# An antibody Fv against a Geobacteraceae DUF2288 domain

The surface covered by the binder runs along a short helix, through the loop that follows and into the next helix, and it takes in a methionine from a separate loop. It mixes exposed leucines with charged side chains. The target is a DUF2288 domain-containing protein from Geobacteraceae, and the sequence shown may be one domain of it.

Target sequence: MSAIKEELATKIDSTDWLSLRAHLERGGVIIVDPMLDLAEVGAAVANDEVKTVERWLLSGLLSKPSAEQIQAWDAESGKSFLCLIVSPYVLAQEERPVKG

Starting Fv: VH: DVQLQESGPSLVKPSQTLSLTCSVTGDSVTNYILSWIRKFPGNRLEYMGYVTFDGGPNYNPSLKSRISITRDTSKNQYYLDLNSVTTEDTATYYCANLVQRYWGQGTLVTVSA VL: DIVLTQSPATLSVTPGNSVSLSCRASQSVDFFLHWYQQKSHESPRLLIKYSLFLESGIPSRFRGRGRGTRFRLSINSVETEDFGMYFCQQLYGFTLTFGGGTKLEIK

Modelled complex:
């Protein structure tokens, strides 16, 4: 586990959809599939690991929000995301159930 | 909600360029990695290439000397040009998004004299 | 290129029975493998993404498993609507490739 991954993990924060939606209009929001570790994705982006990021994009594990997703999230009450800012990108992952 | 539709000629002569258009409705082409895939007689599928969010292409190496994939964000379309075709390029051509969730209906292109 | 070998080429089954389709990769693709169904005169339909995960709207009688080089698609209690072609696709390499397909037909 890299030092940069550990640092980024401390910067992950929960954000409601309305706040994320406002940022969406500026571009740079990337949706991270639940199968991936958000801090690991952040580290790969921060370290400019071009081939790794391209593989995730091509396979669909990273994506831009689709119009269909935005419509569904607009209709959900209380929708939230885990977010990690790696400028100029906002990496957003749908929040999993709270651990007991 | 998102729809993809292929258009273009159904018949192309050998040595000519095959040109197809994919029209996208329901969302912007800039939100997707969009690809061209073809199905040969006999059911073999071949991934031809894709265009990234910023419009940069990536091509199957077997086609890279003959293929061009481009897009026009103002028309919300992306395009396939395949040069110097032969009868072996006869196939059904599909446009599709990255995870293959949305596929066009496909268009059969026959290459013959 | 990463070659995907599907077997068998044709599988005949009586509705109600269960089947399993195989896809073998020439090198590891980790979990980056999708399964598609294609019926006559239709576009391919995504069934299973990333080897394991059922796509929204796909019946639970479809199940995927495998990681690395060996993958299987199971259909429990085949229904008449399930007959058609099944393809695996790898998304690990930058040149994406498909398997040759398995035709599922009525016995």
């Amino acid at each position: 586990m890299s030092a940069i991954k550990e640092e980024l993990a401390t910067k992950i924060d929960s954000t409601d959809w309305l706040s994320l939606r406002a940022h969406l209009e500026r571009g740079g929001v990337i949706i991270v599939d639940p199968m991936l570790d958000l801090a690991e994705v952040g580290a790969a982006v921060a370290n400019d690991e071009v081939k790794t990021v391209e593989r995730w994009l091509l396979s669909g594990l990273l994506s831009k929000p689709s119009a269909e997703q935005i419509q569904a999230w607009d209709a959900e009450s209380g929708k939230s995301f885990l977010c990690l800012i790696v400028s100029p990108y906002v990496l957003a992952q749908e929040e999993r159930p709270v651990k007991g | 909600d998102v729809q993809l539709q292929e258009s273009g000629p159904s018949l192309v002569k050998p040595s000519q360029t095959l040109s197809l258009t994919c029209s996208v409705t329901g969302d912007s082409v800039t939100n997707y990695i969009l690809s061209w895939i073809r199905k040969f007689p006999g059911n073999r599928l071949e991934y031809m290439g894709y265009v990234t969010f910023d419009g940069g292409p990536n091509y199957n190496p077997s086609l890279k000397s003959r293929i061009s994939i481009t897009r026009d964000t103002s028309k919300n379309q992306y395009y396939l040009d395949l040069n110097s075709v032969t009868t072996e390029d006869t196939a059904t051509y599909y446009c599709a998004n990255l995870v293959q969730r949305y596929w066009g209906q496909g268009t059969l292109v026959t290459v013959s004299a | 290129d990463i070659v995907l070998t599907q077997s068998p080429a044709t599988l005949s089954v009586t509705p109600g029975n269960s089947v399993s389709l195989s896809c073998r990769a020439s090198q590891s693709v980790d979990f980056f493998l999708h399964w598609y169904q294609q019926k006559s005169h239709e576009s391919p339909r995504l069934l299973i993404k990333y080897s394991l995960f059922l796509e929204s709207g796909i019946p639970s009688r479809f199940r995927g498993r495998g990681r690395g080089t060996r993958f299987r698609l199971s259909i429990n209690s085949v229904e008449t609507e399930d007959f058609g072609m099944y393809f695996c696709q790898q998304l690990y390499g930058f040149t994406l490739t498909f398997g040759g397909g398995t035709k599922l037909e009525i016995k």

All structures and binding outcomes here are computational predictions and have not been measured. Numbering is sequential along each chain. Binder residues are marked HC (heavy chain) or LC (light chain), and unmarked residues belong to the target. Each design is made from, and compared with, the best design so far, and its mutations are kept only if it ranks higher.

## The CDR3 loops and their neighbors

Design 1 carries HC V99S + LC L52T + LC Y92W. HC Val99 grazes Ser59 and Gly60, LC Leu52 has no steady target contact, and LC Tyr92 packs against Arg55 while hydrogen bonding to it through its own backbone. The design ranks higher, and all three mutations are kept. The tryptophan preserves both interactions and the serine brushes only Gly60. A broader ring may suit the flat arginine side chain, though no mutation is tested alone.

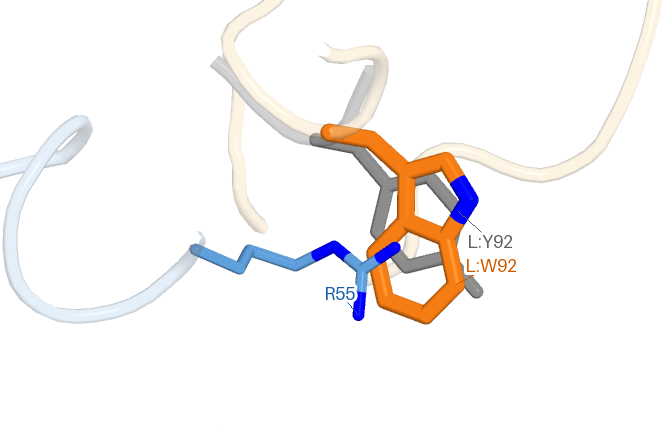
LC Y92W beside Arg55, with the old side chain gray, the new one orange and the target blue. In every panel, a dashed line is a polar contact in that particular model; the description keeps to bonds found in a majority of the models.

Design 2 introduces HC S99L + LC L91M, where HC Ser99 lightly touches Gly60 and LC Leu91 rests on Ser59. Predicted binding is far weaker, and no reliable pose emerges. Longer side chains may crowd the end of the helix.

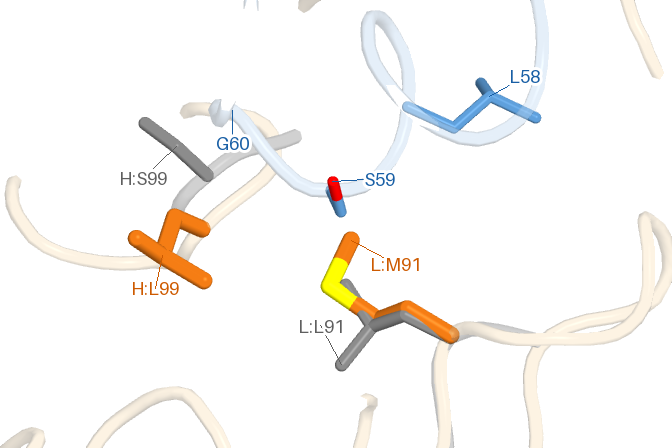
LC L91M and HC S99L near Leu58, Ser59 and Gly60.

In design 3, HC N31W + LC L91T + LC W92Q replaces an asparagine skimming Lys64 and Pro65, the leucine on Ser59 and the tryptophan on Arg55. The calculation strongly disfavors it and cannot place the Fv with confidence. Lost packing in CDR-L3 or added bulk in CDR-H1 could be responsible.

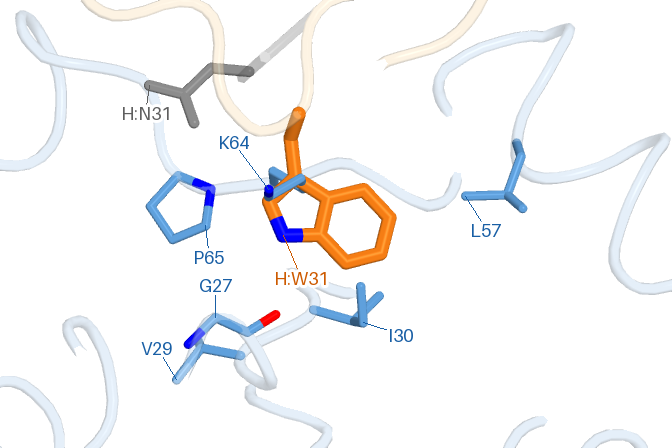
HC N31W laid onto the earlier pose, near Ile30, Leu57, Lys64 and Pro65.

Design 4 combines HC G26D + HC S99F + LC Y50H. HC Gly26 and HC Ser99 only brush Ala67 and Gly60, respectively, whereas LC Tyr50 packs on Met35, Ser59 and Leu61 and hydrogen bonds to the Ser59 backbone. The set is predicted to be severely damaging, leaving the pose uncertain. Histidine may fall short of the tyrosine's partners, and phenylalanine may be too large at HC 99.

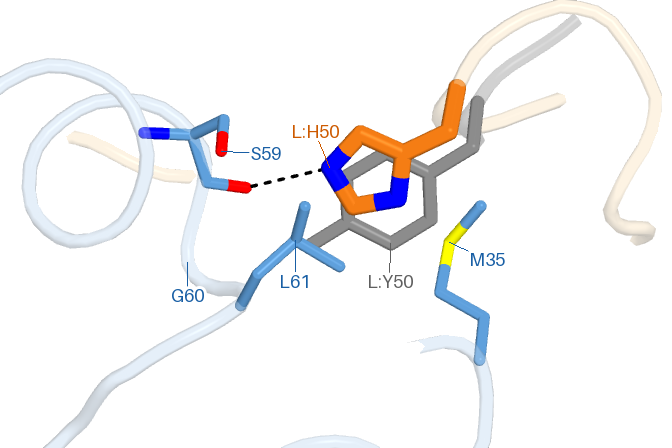
LC Y50H with Met35, Ser59, Gly60 and Leu61.

Design 5 tests HC Y32N + LC F94S. HC Tyr32 lies against Ser66, and LC Phe94 spans Lys51, Glu54, Arg55 and Leu58. It ranks far lower, without a dependable pose. The phenylalanine's wider footprint makes its loss the more plausible cause.

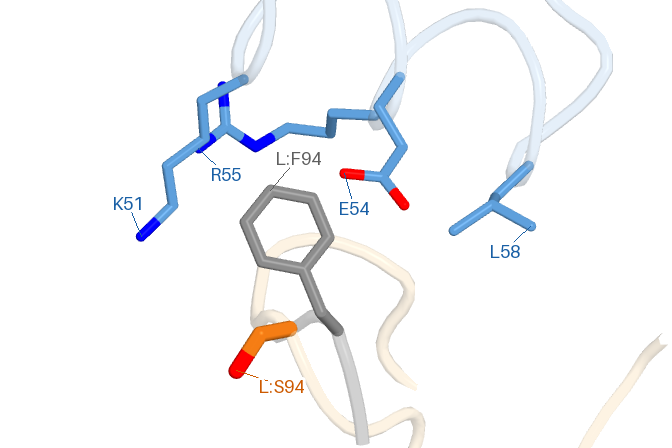
LC F94S facing Lys51, Glu54, Arg55 and Leu58.

## The rim and the Leu57–Leu58 patch

Design 6 makes HC G56S + HC Q100R + LC S51A at positions with no steady target contact. Predicted binding is stronger, and this becomes the best design so far. The new residues make no steady contact either, so the contacts leave the gain unexplained.

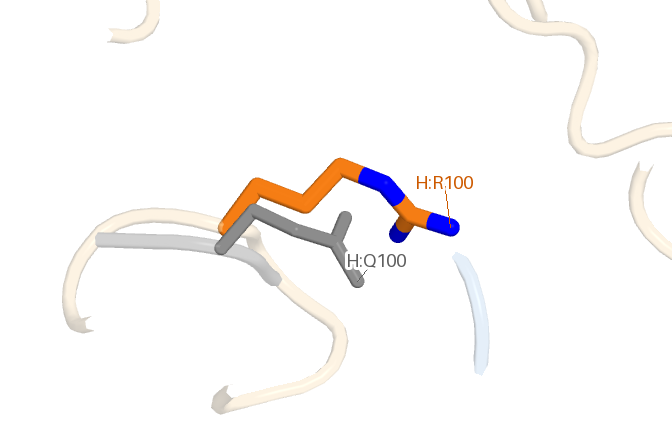
HC Q100R, with no target residue close enough to be drawn.

Design 7 brings HC I33W + HC L98V + LC F31S. HC Ile33 sits on Leu57 and Leu58, HC Leu98 grazes Leu58, and LC Phe31 covers Met35 and Leu61. These mutations are predicted to destabilize the complex greatly. The tryptophan adds Glu54 to the leucine contacts and the valine packs on Leu58, but the serine loses the target. LC Phe32 also leaves Leu61, and LC Tyr50 releases Ser59. Extra packing on the helix apparently cannot offset uncovering the hydrophobic Met35–Leu61 patch.

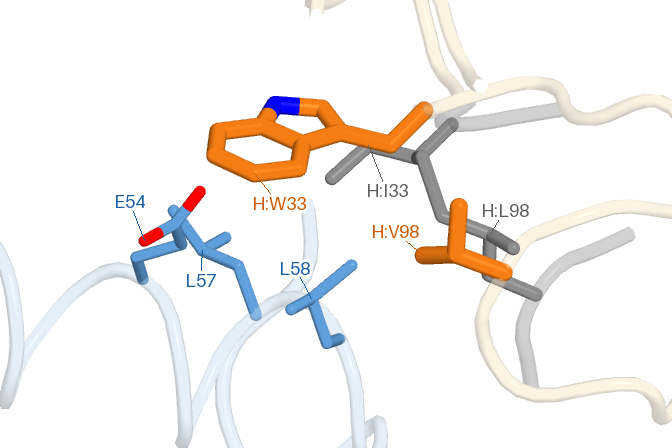
HC I33W and HC L98V against Glu54, Leu57 and Leu58.

With HC N31S + HC S99A, design 8 alters faint contacts: HC Asn31 with Lys64 and Pro65, and HC Ser99 with Leu58, Ser59 and Gly60. The pair is predicted to be tolerated, with no clear gain, and is not kept. Both residues retain these glancing contacts, and the alanine also brushes Leu57. Small size may matter more than a hydroxyl at HC 99.

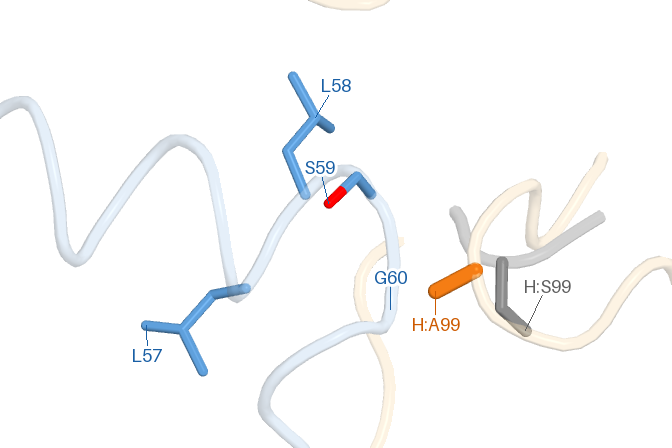
HC S99A beside Leu57, Leu58, Ser59 and Gly60.

## Contacts along the Gly60–Ser66 loop

Design 9 consists of HC F53Y + LC F32L + LC Y50N. HC Phe53 packs on Leu57 and Lys64, LC Phe32 on Arg55, Trp56, Ser59 and Leu61, and LC Tyr50 on Met35, Ser59 and Leu61. It ranks lower. The new HC tyrosine gains Ser63 and a hydrogen bond to the Lys64 backbone, and HC Arg100 bonds to Ser63. However, the leucine loses Trp56 and Leu61, while the asparagine keeps only Leu61. The lost aromatic coverage probably outweighs the polar gains.

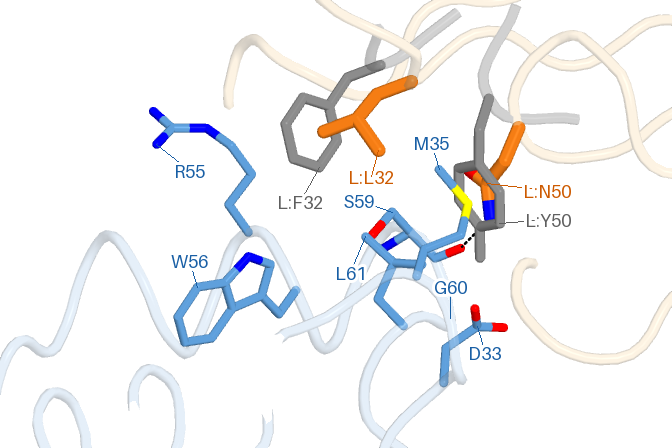
LC Y50N and LC F32L near Met35, Arg55, Trp56, Ser59 and Leu61.

Design 10 joins HC F53Y + LC L91E + LC L96I, changing the ring on Leu57 and Lys64 and the leucines on Ser59 and Leu58. Predicted binding is much weaker, and the pose is unresolved. Burying a glutamate against the uncharged helix end is a plausible cost, although the other mutations may contribute.

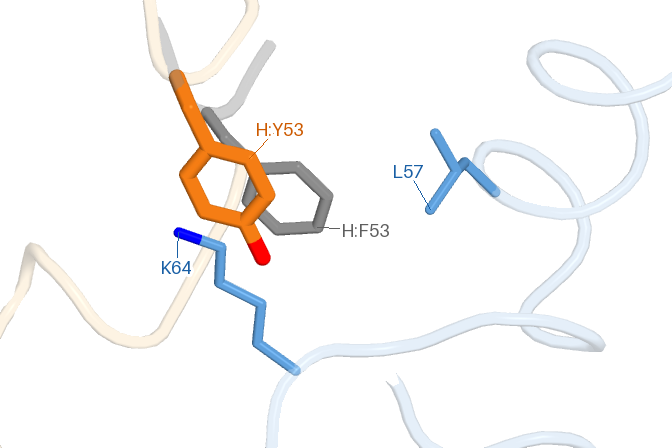
HC F53Y laid onto the earlier pose, beside Leu57 and Lys64.

Design 11 has HC Y50H + HC F53W + LC G93V. HC Tyr50 hydrogen bonds to Glu54 and packs on Leu58, HC Phe53 meets Leu57 and Lys64, and LC Gly93 skims Leu58. The ranking is essentially unchanged, so the mutations are not retained. Histidine keeps Leu58 but loses the hydrogen bond, tryptophan additionally reaches Ile30, and valine makes no steady contact. LC Phe94 slips off Lys51 and Arg55. Gains and losses may cancel.

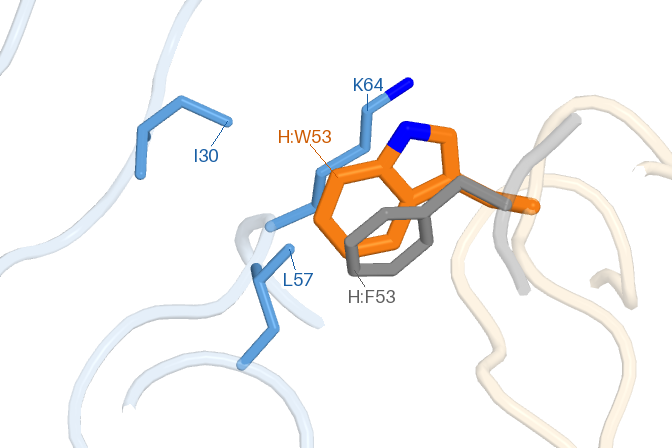
HC F53W with Ile30, Leu57 and Lys64.

Design 12 pairs HC T30I + LC Y50D. The threonine just reaches Lys64, and the tyrosine is the ring over Met35, Ser59 and Leu61. The calculation disfavors the pair. Isoleucine still only grazes Lys64, while aspartate loses Met35 and the Ser59 backbone bond and merely brushes Ser59 and Leu61. Nearby contacts shift too, with LC Phe32 leaving Leu61. A short, charged side chain seems poorly suited to this largely nonpolar patch.

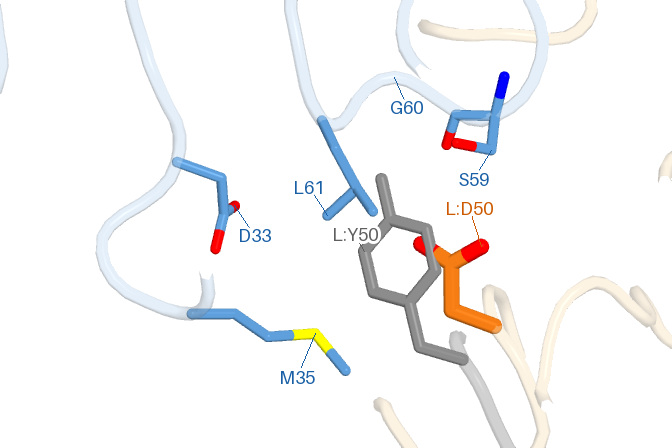
LC Y50D near Asp33, Met35, Ser59, Gly60 and Leu61.

## The Glu54–Arg55 face and surrounding loops

Design 13 applies HC T30S + HC L98I + LC F94S. The HC residues lightly touch Lys64 and Leu58, respectively, and LC Phe94 packs on Lys51, Glu54 and Arg55. The combination is predicted to be very damaging. The HC contacts persist, but LC Ser94 has no steady partner. This points to the ring, which can cover the hydrocarbon stems of charged side chains.

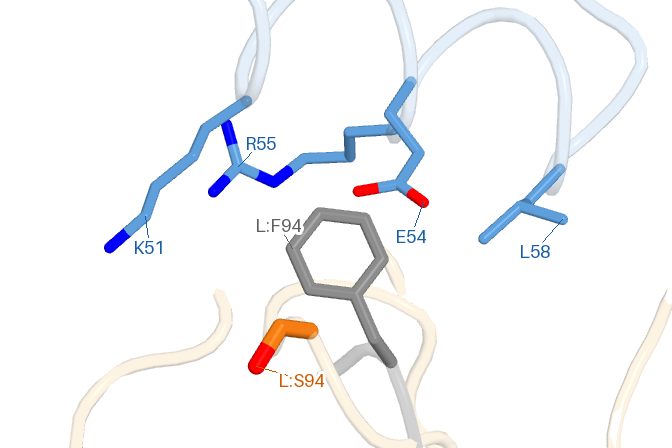
LC F94S opposite Lys51, Glu54, Arg55 and Leu58.

In design 14, LC L91A + LC W92Y + LC F94S changes the CDR-L3 residues on Ser59, on Arg55 and across Lys51, Glu54 and Arg55. It ranks much lower. Tyrosine maintains both Arg55 interactions, but alanine only grazes Arg55 and Ser59, and serine again loses contact. The two truncations probably account for most of the drop.

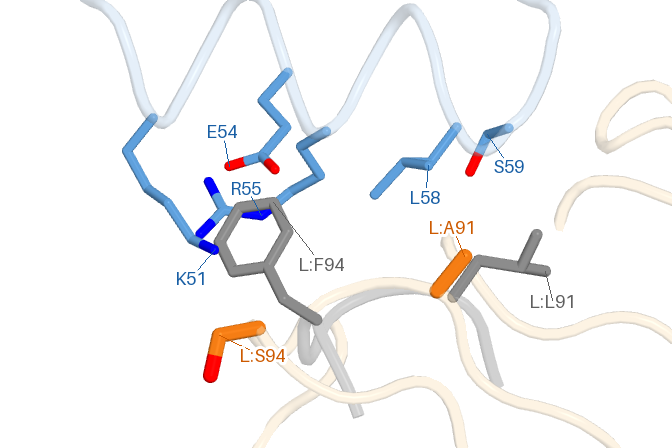
LC F94S and LC L91A along Lys51, Glu54, Arg55, Leu58 and Ser59.

Design 15 uses HC L98W + LC F53L + LC F94L. HC Leu98 brushes Leu58, LC Phe53 rests on Met35, and LC Phe94 lies across Lys51, Glu54 and Arg55. Marked destabilization of the complex is predicted, with no trustworthy pose. Leucine may be a poor substitute for a flat ring, or tryptophan may overfill HC 98.

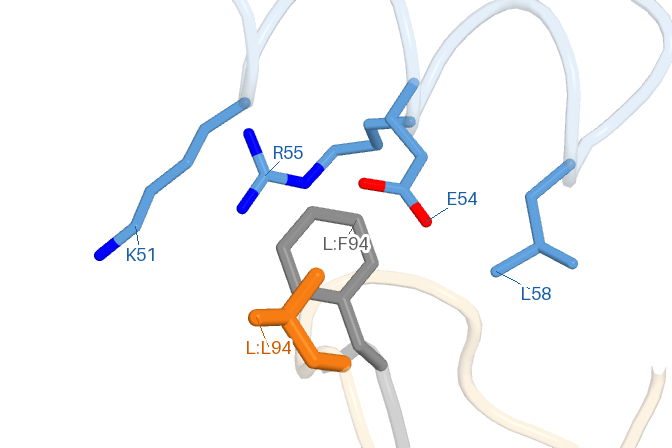
LC F94L laid onto the earlier pose, near Lys51, Glu54, Arg55 and Leu58.

Design 16 contains HC D27E + HC F53H + LC F94H. HC Asp27 packs on Ser66 and Ala67 and bonds to the Ala67 backbone, while the phenylalanines cover Leu57 and Lys64 (HC) and Lys51, Glu54 and Arg55 (LC). Predicted binding is far weaker, and the placement is uncertain. Smaller, more polar rings may pack less well, though the longer acid could also matter.

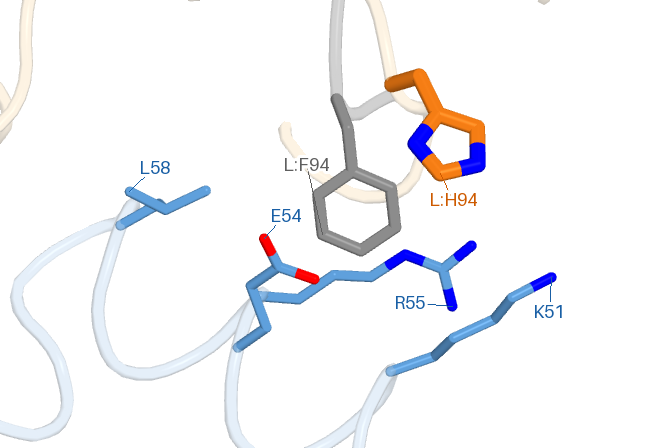
LC F94H next to Lys51, Glu54, Arg55 and Leu58.

Design 17 introduces HC Y32N + LC T95P, and neither original residue now contacts the target steadily. The pair is predicted to be advantageous and is carried forward. Neither replacement makes steady contact, but HC Tyr50 now packs on Glu54, HC Asn58 hydrogen bonds to Glu54, and HC Ser99 forms a backbone-to-backbone bond with Leu58. LC Phe94 gives up Lys51 and Arg55. Proline may settle CDR-L3 and indirectly adjust the fit. Since HC Y32N is accommodated here, LC F94S looks the likelier liability in design 5.

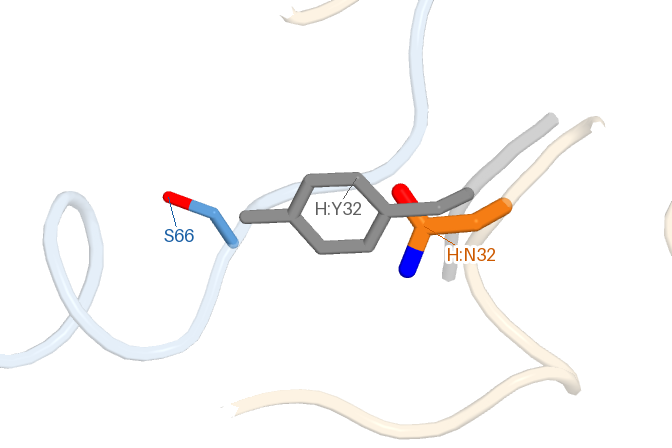
HC Y32N near Ser66.

Design 18 tests HC Y50R + LC W92E + LC F94N. HC Tyr50 bonds to Glu54 and packs on it and Leu58, LC Trp92 engages Arg55, and LC Phe94 rests on Glu54. The design is heavily disfavored by the calculation. Arginine forms a salt bridge with Glu54 and glutamate with Arg55, but asparagine loses contact, and the LC 92 backbone bond and the HC Asn58 bond disappear. Exposed ion pairs compete with water and may not repay the lost aromatic packing.

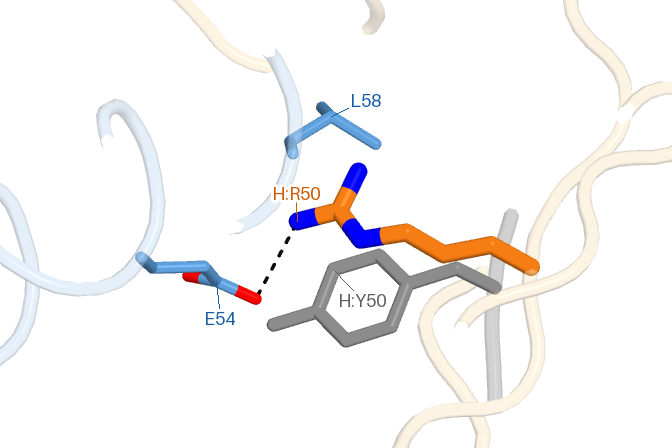
HC Y50R with Glu54 and Leu58.

## The final complex

Design 17 is the best overall, ranking far above the starting Fv with a confidently predicted interface. It carries HC Y32N + G56S + V99S + Q100R and LC S51A + L52T + Y92W + T95P. In this model, HC Arg100 packs on Ser66 and hydrogen bonds to the Lys64 backbone, while HC Asp1 lies near the like-charged Glu68.

Final Fv: VH: DVQLQESGPSLVKPSQTLSLTCSVTGDSVTNNILSWIRKFPGNRLEYMGYVTFDGSPNYNPSLKSRISITRDTSKNQYYLDLNSVTTEDTATYYCANLSRRYWGQGTLVTVSA VL: DIVLTQSPATLSVTPGNSVSLSCRASQSVDFFLHWYQQKSHESPRLLIKYATFLESGIPSRFRGRGRGTRFRLSINSVETEDFGMYFCQQLWGFPLTFGGGTKLEIK

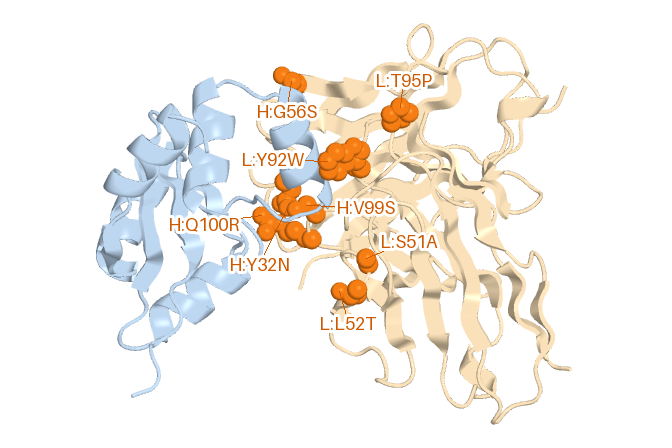
The final complex, with the target pale blue, the binder pale orange and side chains that differ from the start as orange spheres.

## What the target asks of a binder

The predictions favor aromatic coverage of the helix and adjoining loop. LC Phe31, Phe32, Tyr50 and Phe53 cover the Met35–Leu61 region, with the tyrosine also bonding to the Ser59 backbone. LC 92 suits tryptophan or tyrosine against Arg55. LC Phe94 belongs against Glu54, and every design replacing it ranks far lower.

Leu57 and Leu58 call for nonpolar partners: HC Ile33, HC Tyr50, LC Leu96 and a large ring at HC 53. The calculations also favor keeping LC Leu91 on Ser59, a small residue at HC 99, and neutral hydrogen bond donors for Glu54 at HC 50 and HC 58.

The predictions argue against shrinking the LC aromatics, adding bulk at HC 99, putting acids on nonpolar surfaces and trading rings for salt bridges. Positions outside direct contact are worth varying, since some predicted gains arise there. Because mutations always come in groups, each single-position preference remains an inference.